# Nanobody substitutions against a TIM barrel protein from Alphaproteobacteria

Target sequence: MWRMVPSASPLDEKMSRRLTLSRQQMGAYATRLAAFDARLRRHYGIRLAYHHHLMMVAETFQEICQLFDALSTEVGLLLDTGHAMAAGFDYRRLIDRYDTRICHIHLKDVRPAILERVRGQDLSFNAAVRAGMFTVPGDGCIDFGPVASFVLQSGYQAG

Starting nanobody, numbered sequentially along the chain: QVQLQESGGGLEQPGGSLRLSCATSGVPISRFHTGWYRQAPGKQRELVATFSRRGSAHYADFVEGRFTISRDNAKNTVYLQMNGLRPEDTAVYYCHAEGSFFSSRGLSSYWGQGTQVTVSS

Predicted structure:
């Protein structure tokens, strides 16, 4: 995973104090990220996969859409089931909108009672992780059926 | 071999309508995430609309409900119905089709040659 925005919020900061980008700043960020991806492909044959993530530039569904609608189509999306749930949106919306852009998948589950506490006490990201908000698939509340179907229909591991 | 063939561009007056078509050959259109992009002179290519493999449409904010993307699987064609045209919609419109990264070990991305849309002020 690679992170470009130097103004991303510190992971020990309360999540309510998260810094966000304006539309103009997001467009500029998208341009720099696409240029970096192009350099990685040209010099190293590597494709960038952007990881949406709590406390980073693209956390919410709206922010992910603002970023990816402005990005070059060459830049891939890493789908993270846990970060989607923790950010308050259904990861199926990313599959529906960006399916061919998804080139990596992280399967994280979320413990809903801990997520509720994290929100109610306005914990930092690092404190939420230490409290056990993220867990292995099956130990939380996320339905992984849709992502499994997506992988099978996309031909993942077919070759 | 996948090929995309665009049609339907032309000259129109403000408030007018055009329907762009993008026919595919070689592979069923339903296997692609498809879309329309546009590029005005001196500007970067920008997203207009996408149509997912499962039938969901998404539009750039500037569309403001004026355009509708659709797909006809039997005709292997994706459409962009453009209503309420404005001079700022003047651009070359490109059809885009993208297959799943997972199915091809890489990028399977195809672009048409573009069709000119001109909206006179």
């Amino acid at each position: 995973m690679w992170r470009m925005v130097p103004s991303a919020s510190p992971l020990d900061e309360k999540m309510s104090r998260r810094l966000t980008l304006s539309r103009q700043q997001m467009g500029a960020y998208a341009t720099r990220l696409a240029a970096f991806d192009a350099r990685l492909r040209r010099h190293y044959g590597i494709r960038l996969a952007y990881h949406h993530h709590l406390m980073m530039v693209a956390e919410t569904f709206q922010e992910i859409c603002q970023l990816f609608d402005a990005l070059s189509t060459e830049v891939g999306l890493l789908l993270d089931t846990g970060h989607a749930m923790a950010a308050g949106f259904d990861y199926r919306r990313l599959i529906d909108r960006y399916d061919t852009r998804i080139c990596h998948i992280h399967l994280k589950d979320v413990r809903p009672a801990i997520l509720e506490r994290v929100r109610g006490q306005d914990l930092s990201f690092n404190a939420a992780v230490r409290a056990g908000m993220f867990t292995v698939p099956g130990d939380g509340c996320i339905d992984f059926g849709p992502v499994a179907s997506f992988v099978l229909q996309s031909g993942y591991q077919a070759g | 071999q996948v090929q995309l063939q665009e049609s339907g561009g032309g000259l129109e007056q403000p408030g007018g309508s055009l329907r762009l078509s993008c026919a595919t050959s070689g592979v069923p259109i339903s296997r692609f995430h498809t879309g329309w992009y546009r590029q005005a002179p001196g500007k970067q290519r920008e997203l207009v609309a996408t149509f997912s493999r499962r039938g969901s449409a998404h539009y750039a904010d500037f569309v403001e409900g004026r355009f509708t993307i659709s797909r006809d699987n039997a005709k292997n064609t994706v459409y962009l119905q453009m209503n309420g045209l404005r001079p700022e919609d003047t651009a070359v419109y490109y059809c885009h089709a993208e297959g799943s990264f997972f199915s091809s070990r890489g990028l399977s991305s195809y672009w048409g040659q573009g069709t000119q849309v001109t909206v006179s002020s």

All structures and binding effects here are computed predictions, with none measured experimentally.

## Round 1: G99F

Gly99 in the binder's CDR3 only grazes target Thr100. Phenylalanine is predicted to be tolerated, without benefit. The ring makes no more contact than glycine did, so the starting sequence remains the working design.

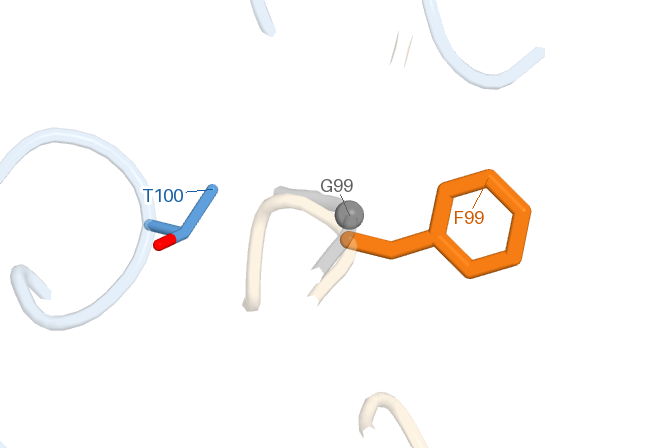
G99F beside target Thr100, with the old residue in gray, the new side chain in orange and target residues in blue. Each close-up shows one of several predicted models, with close polar atoms joined by dashes; the description keeps to bonds found in a majority of the models.

## Round 2: R54H/S103V/L107D

In CDR2, Arg54 hydrogen-bonds to target Gln153, while in CDR3, Ser103 rests on target Gly155 and Leu107 on target Arg47. Together the substitutions are predicted to impair binding and are dropped. The variant has no reliable modelled placement, and the three effects cannot be separated.

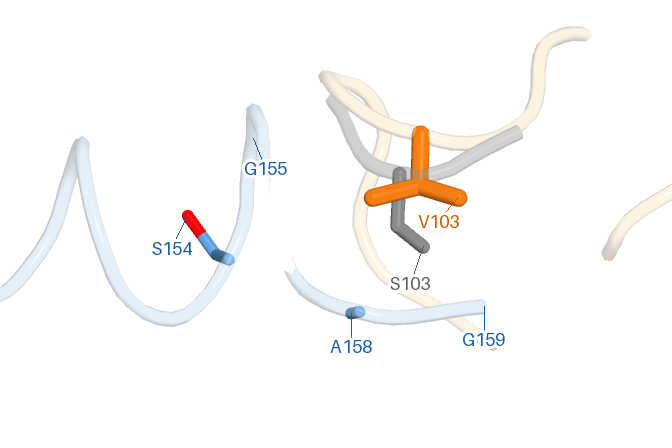
S103V with target Ser154, Gly155, Ala158 and Gly159.

## Round 3: L107I

Leu107, which lies against target Arg47, now changes alone. Predicted affinity is lower, and leucine stays. Again no dependable binding arrangement emerges, leaving no contacts to explain why so conservative a change matters.

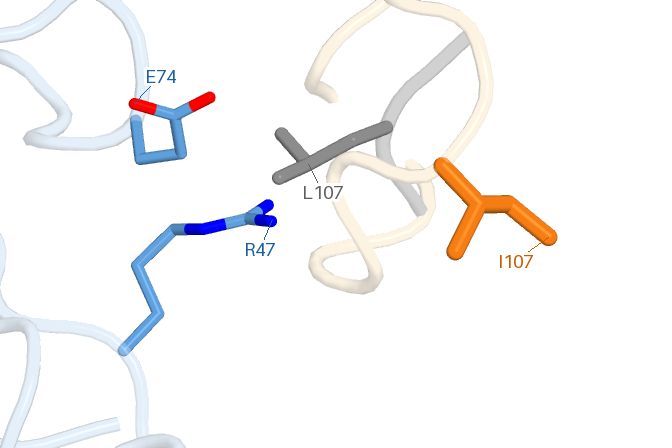
L107I near target Arg47 and Glu74.

## Round 4: R54S/S56G/S103R

CDR2 residues Arg54 and Ser56 hydrogen-bond to target Gln153 and Asp96, respectively, and Ser103 touches target Gly155. Predicted binding is about the same, so the working design stands. Both hydrogen bonds disappear and Arg103 hardly reaches the target, but binder His33 and Ser52 settle against target Asp99, perhaps compensating.

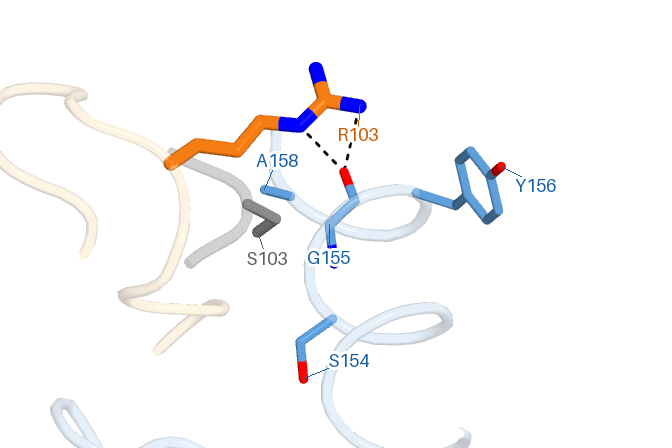
S103R with target Ser154, Gly155, Tyr156 and Ala158.

## Round 5: F101K

Phe101 in CDR3 sits against Cys103 in a target loop. Lysine is predicted to improve binding and enters the working design. It lies along target Arg47, Glu74 and Arg101, hydrogen-bonds to the backbone of target Thr73, and forms a main-chain hydrogen bond with target Thr100. A long, flexible chain with a polar tip probably suits this polar patch well enough to outweigh repulsion from the arginines.

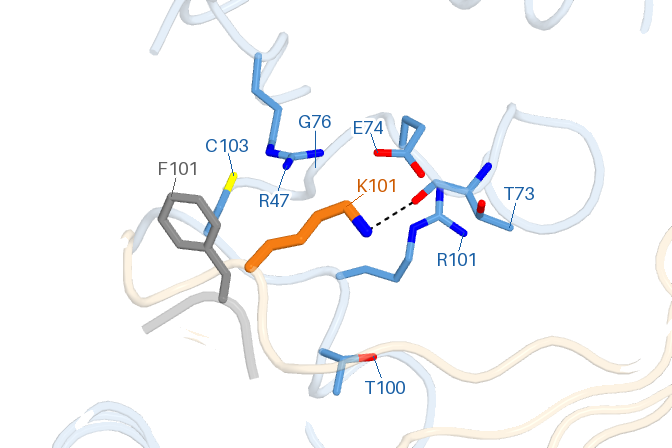
F101K among target Arg47, Thr73, Glu74, Thr100, Arg101 and Cys103.

## Round 6: S100G

Ser100 in CDR3 makes only glancing contact with target Thr100 and Ser154. Glycine is predicted to destabilize the complex severely and is rejected. The variant cannot be placed with confidence. Such light contacts hardly explain the loss, but glycine may loosen the backbone just before binder Lys101.

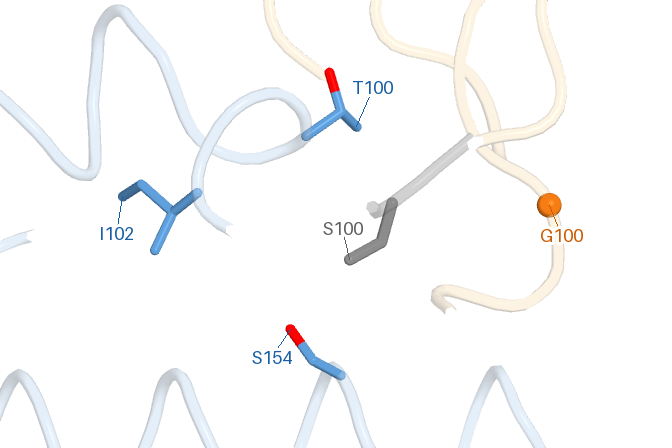
S100G laid onto the earlier design's pose, near target Thr100, Ile102 and Ser154.

## Round 7: H33T

His33 in CDR1 hydrogen-bonds to target Asp99 and leans on target Thr100, both helical residues. Threonine is predicted to boost binding and is carried forward. It both touches and hydrogen-bonds to target Thr100, and binder Glu98 regains a hydrogen bond to that residue. The compact hydroxyl-bearing side chain may let these polar groups fit together more closely.

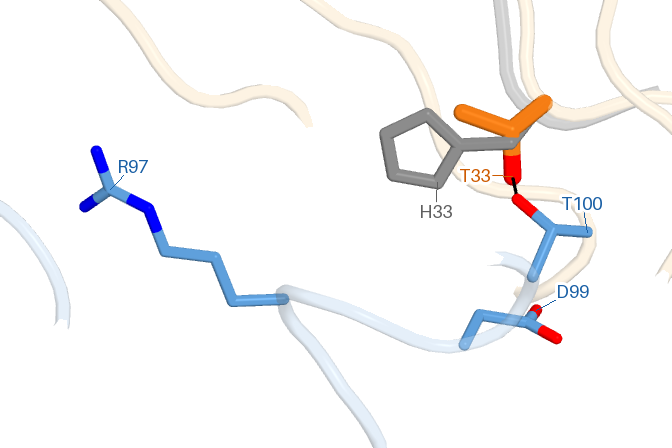
H33T with target Arg97, Asp99 and Thr100.

## Round 8: S52N/R54L/F102M

In CDR2, Ser52 brushes target Asp96 and Asp99, while Arg54 contacts target Ile95 and Asp99 and hydrogen-bonds to Gln153. Phe102 in CDR3 covers target Cys103, Ile105 and Val151. The combination is predicted to be neutral and is not adopted.

Asn52 hydrogen-bonds to the backbone of target Asp96, Leu54 loses most of the arginine's contacts, and Met102 spreads over the hydrophobic patch, including target Ile102 and Phe150. Gains and losses may cancel.

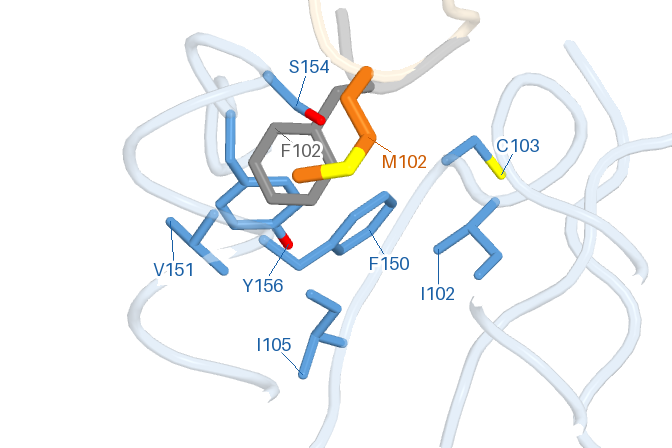
F102M among target Ile102, Cys103, Ile105, Phe150, Val151 and Tyr156.

## Round 9: S100G

This substitution returns with binder Thr33 in place, and Ser100 still only skims target Thr100 and Ser154. It is predicted to diminish binding, so serine remains. The binder shifts, and its Lys101 loses contact with target Glu74 and its hydrogen bonds to the backbones of target Thr73 and Thr100. This supports the idea that position 100 helps hold its neighbor in place.

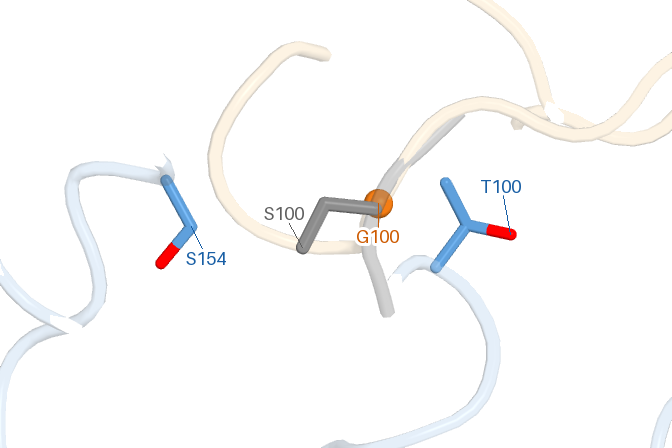
S100G near target Thr100 and Ser154.

## Round 10: K101N

Binder Lys101 stretches across target Arg47, Glu74, Thr100 and Arg101 and reaches the backbone of Thr73. Asparagine is predicted to be damaging and is discarded. Only a hydrogen bond to the target Thr100 backbone remains at this position, and binder Ser109 loses its bond to target Glu74. Removing the like-charge repulsion apparently cannot make up for the shorter reach.

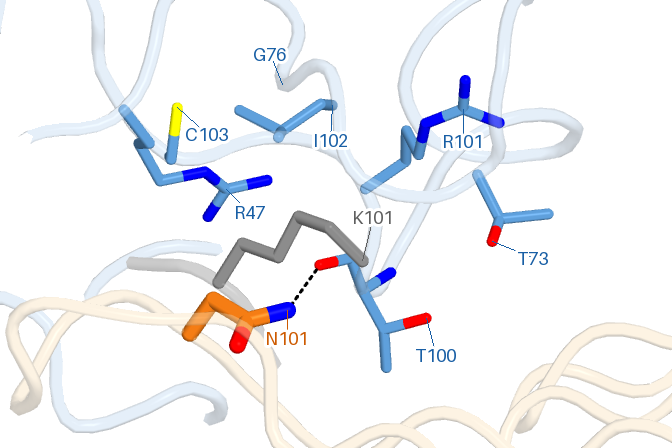
K101N with target Arg47, Thr73, Gly76, Thr100 and Arg101.

## Round 11: T33Q/H96Q/S100Q

Binder Thr33 hydrogen-bonds to target Thr100, His96 in CDR3 rests on target Thr73, and Ser100 is barely engaged. With glutamine at all three, predicted affinity is lower, and the set is dropped.

Gln33 keeps the hydrogen bond and Gln100 adds one to the target Asp99 backbone, but Gln96 nearly leaves target Thr73. Binder Lys101 and Phe102 also lose contact with target Arg101 and Val151, respectively. Poorer packing may outweigh the added hydrogen bonding.

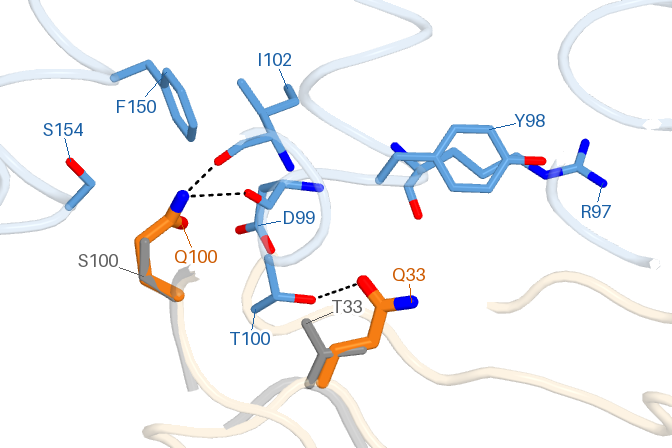
T33Q and S100Q with target Arg97, Asp99, Thr100, Ile102 and Ser154.

## Round 12: T33I/F102L/L107R

Binder Thr33 bonds to target Thr100, Phe102 covers target Cys103, Ile105 and Val151, and Leu107 now has no lasting contact. The trio is predicted to impair binding sharply and is rejected.

Ile33 has no hydroxyl to bond with target Thr100, and binder Glu98 loses its bond there too. Leu102 stays on the hydrophobic patch but misses target Ile105 and Val151, while Arg107 finds no partner. The lost hydrogen bonds are a plausible cause, though no substitution is isolated.

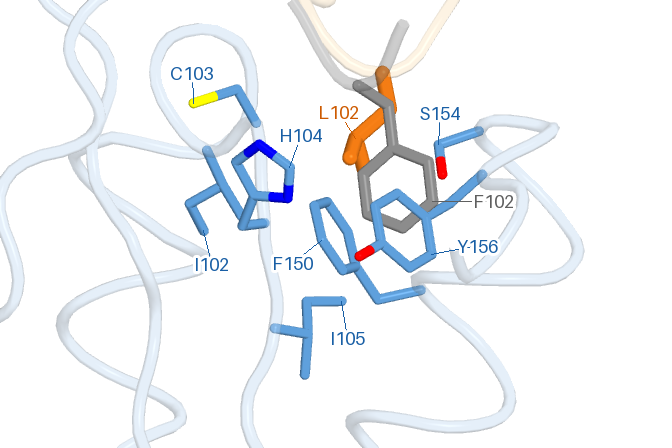
F102L with target Ile102, Cys103, Ile105, Phe150 and Tyr156.

## Round 13: H58Y/G99T/L107Y

His58 in CDR2 lies against target Arg97, Gly99 grazes target Thr100, and Leu107 has no steady partner. The set is predicted to be advantageous, and all three join the working design.

Tyr58 keeps the contact with target Arg97 and adds a hydrogen bond to target Asp96. Tyr107 lies against target Arg47, while Thr99 remains peripheral. Aromatic rings pack well against arginine, so the tyrosines may contribute, but the gain belongs to the set as a whole.

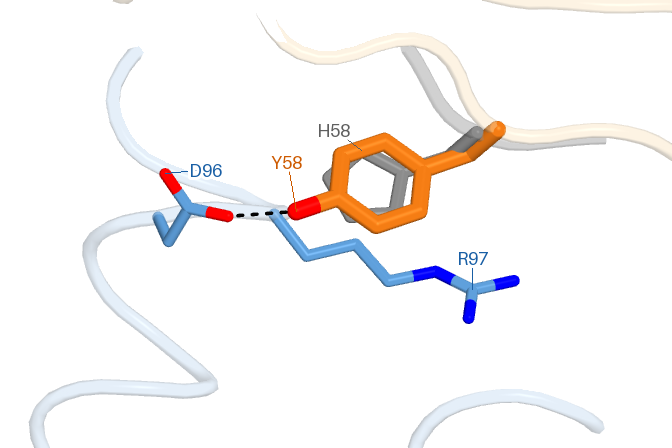
H58Y with target Asp96 and Arg97.

## Round 14: R53H/E98S/Y107H

Arg53 in CDR2 forms a salt bridge with target Asp99 and touches target Thr100. Glu98 in CDR3 packs against and hydrogen-bonds to that threonine, and Tyr107 rests on target Arg47. These substitutions are predicted to destabilize the complex greatly and are not kept.

The binder shifts. His53, Ser98 and His107 hydrogen-bond to target Asp99, Thr100 and Arg47, respectively, but Asp99 loses its salt bridges to binder positions 53 and 54, with Arg54 turning to target Asp96. Losing that charge pairing may account for part of the drop.

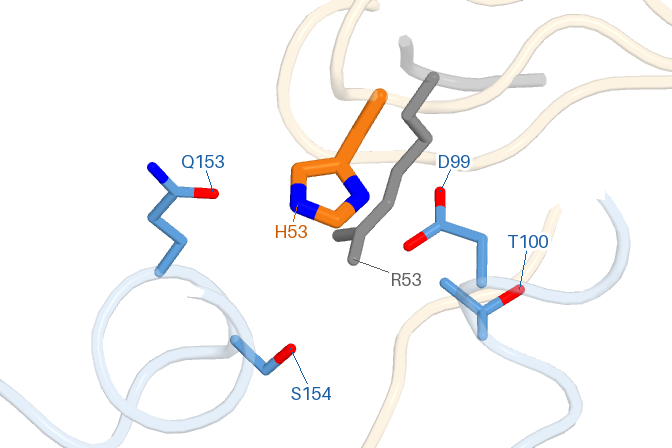
R53H with target Asp99, Thr100, Gln153 and Ser154.

## Round 15: R53T

Binder Arg53, paired with target Asp99 and touching target Thr100, is replaced on its own. Threonine is predicted to diminish binding, so arginine stays. Thr53 still hydrogen-bonds to Asp99 but cannot form a salt bridge, and framework residues Gln44 and Trp111 lose contact with target Thr31 and Thr73. The site appears to favor a long, positive side chain.

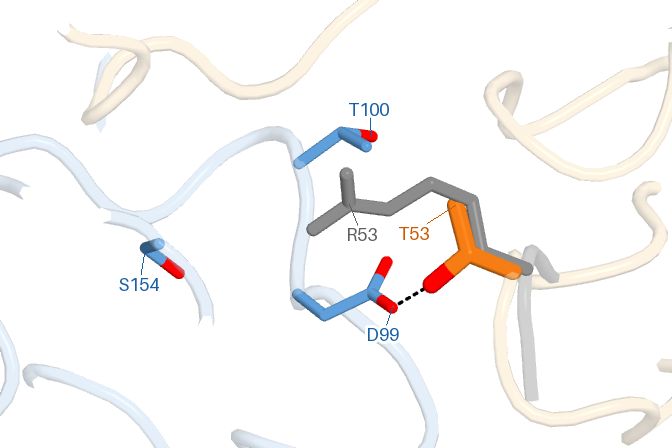
R53T near target Asp99, Thr100 and Ser154.

## Round 16: R105L

Arg105 in CDR3 lies against Ala158 in the target's terminal loop and hydrogen-bonds to its backbone. With leucine, predicted affinity is far lower, and the change is rejected. Leu105 only brushes target Gln157, and salt bridges from binder Arg54 to target Asp99 and binder Asp61 to target Arg23 also vanish. Arginine may act as an anchor that steadies the wider interface.

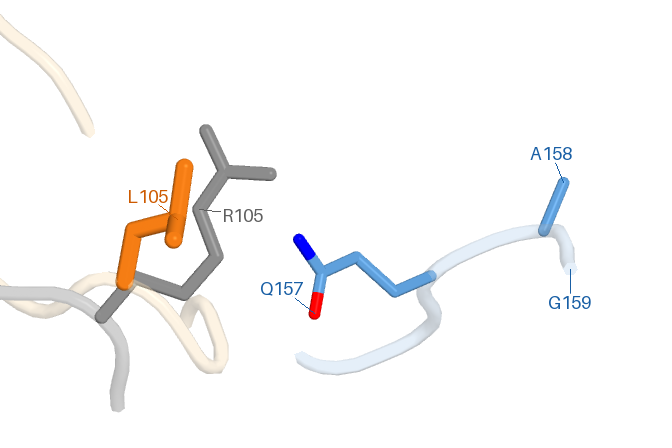
R105L with target Gln157, Ala158 and Gly159.

## Round 17: F102I

Binder Phe102 contacts target Cys103, Ile105, Phe150, Val151 and Ser154, and forms a main-chain hydrogen bond with target Ile102. Isoleucine is predicted to be tolerated but offers no gain, so phenylalanine stays. Ile102 in the binder keeps only the contacts with target Cys103, Phe150 and Ser154, suggesting that partial hydrophobic coverage is enough.

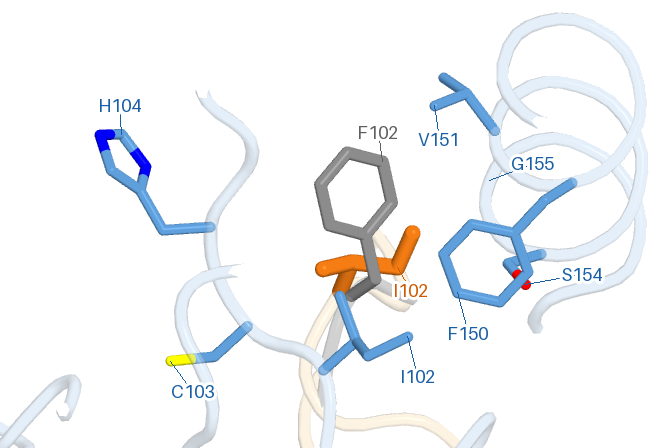
F102I with target Ile102, Cys103, Phe150, Val151 and Ser154.

## What the predictions favor

The best design, from round 13, carries H33T/H58Y/G99T/F101K/L107Y. Its interface is modelled with confidence, and its predicted binding is far better than the starting nanobody's.

Final sequence: QVQLQESGGGLEQPGGSLRLSCATSGVPISRFTTGWYRQAPGKQRELVATFSRRGSAYYADFVEGRFTISRDNAKNTVYLQMNGLRPEDTAVYYCHAETSKFSSRGYSSYWGQGTQVTVSS

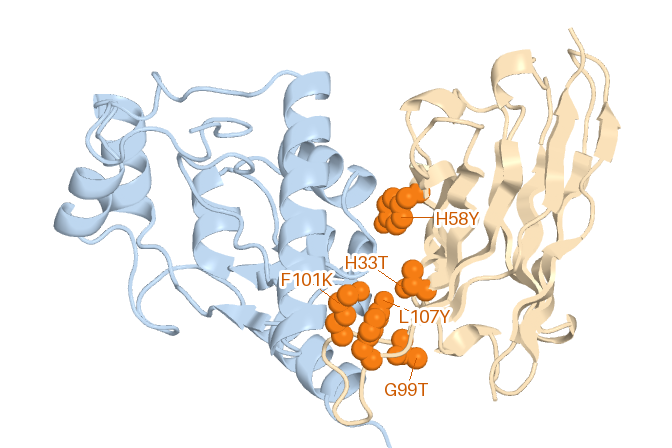
The final complex, with the target in pale blue, the binder in pale orange and side chains that differ from the start as orange spheres.

Around target Asp99 and Thr100, the predictions favor charge pairing and a close polar fit: arginine at binder position 53 and threonine at 33, supported by Glu98. Binder Arg54 also pairs with target Asp99 but seems more replaceable. Tyrosines at 58 and 107 appear to suit target Arg97 and Arg47, although they were only introduced together.

In CDR3, the predictions favor lysine at 101 to span the patch around target Thr73 and Glu74, and arginine at 105 to hold the target Ala158 backbone. Position 102 suits a hydrophobic side chain against target Cys103 and Phe150, and it need not be aromatic. Position 99 contributes little direct contact.

The changes to avoid are glycine at binder position 100, isoleucine at 107, and shorter, uncharged residues at 53, 101 or 105, where both reach and hydrogen-bonding or charged groups appear to matter for predicted binding.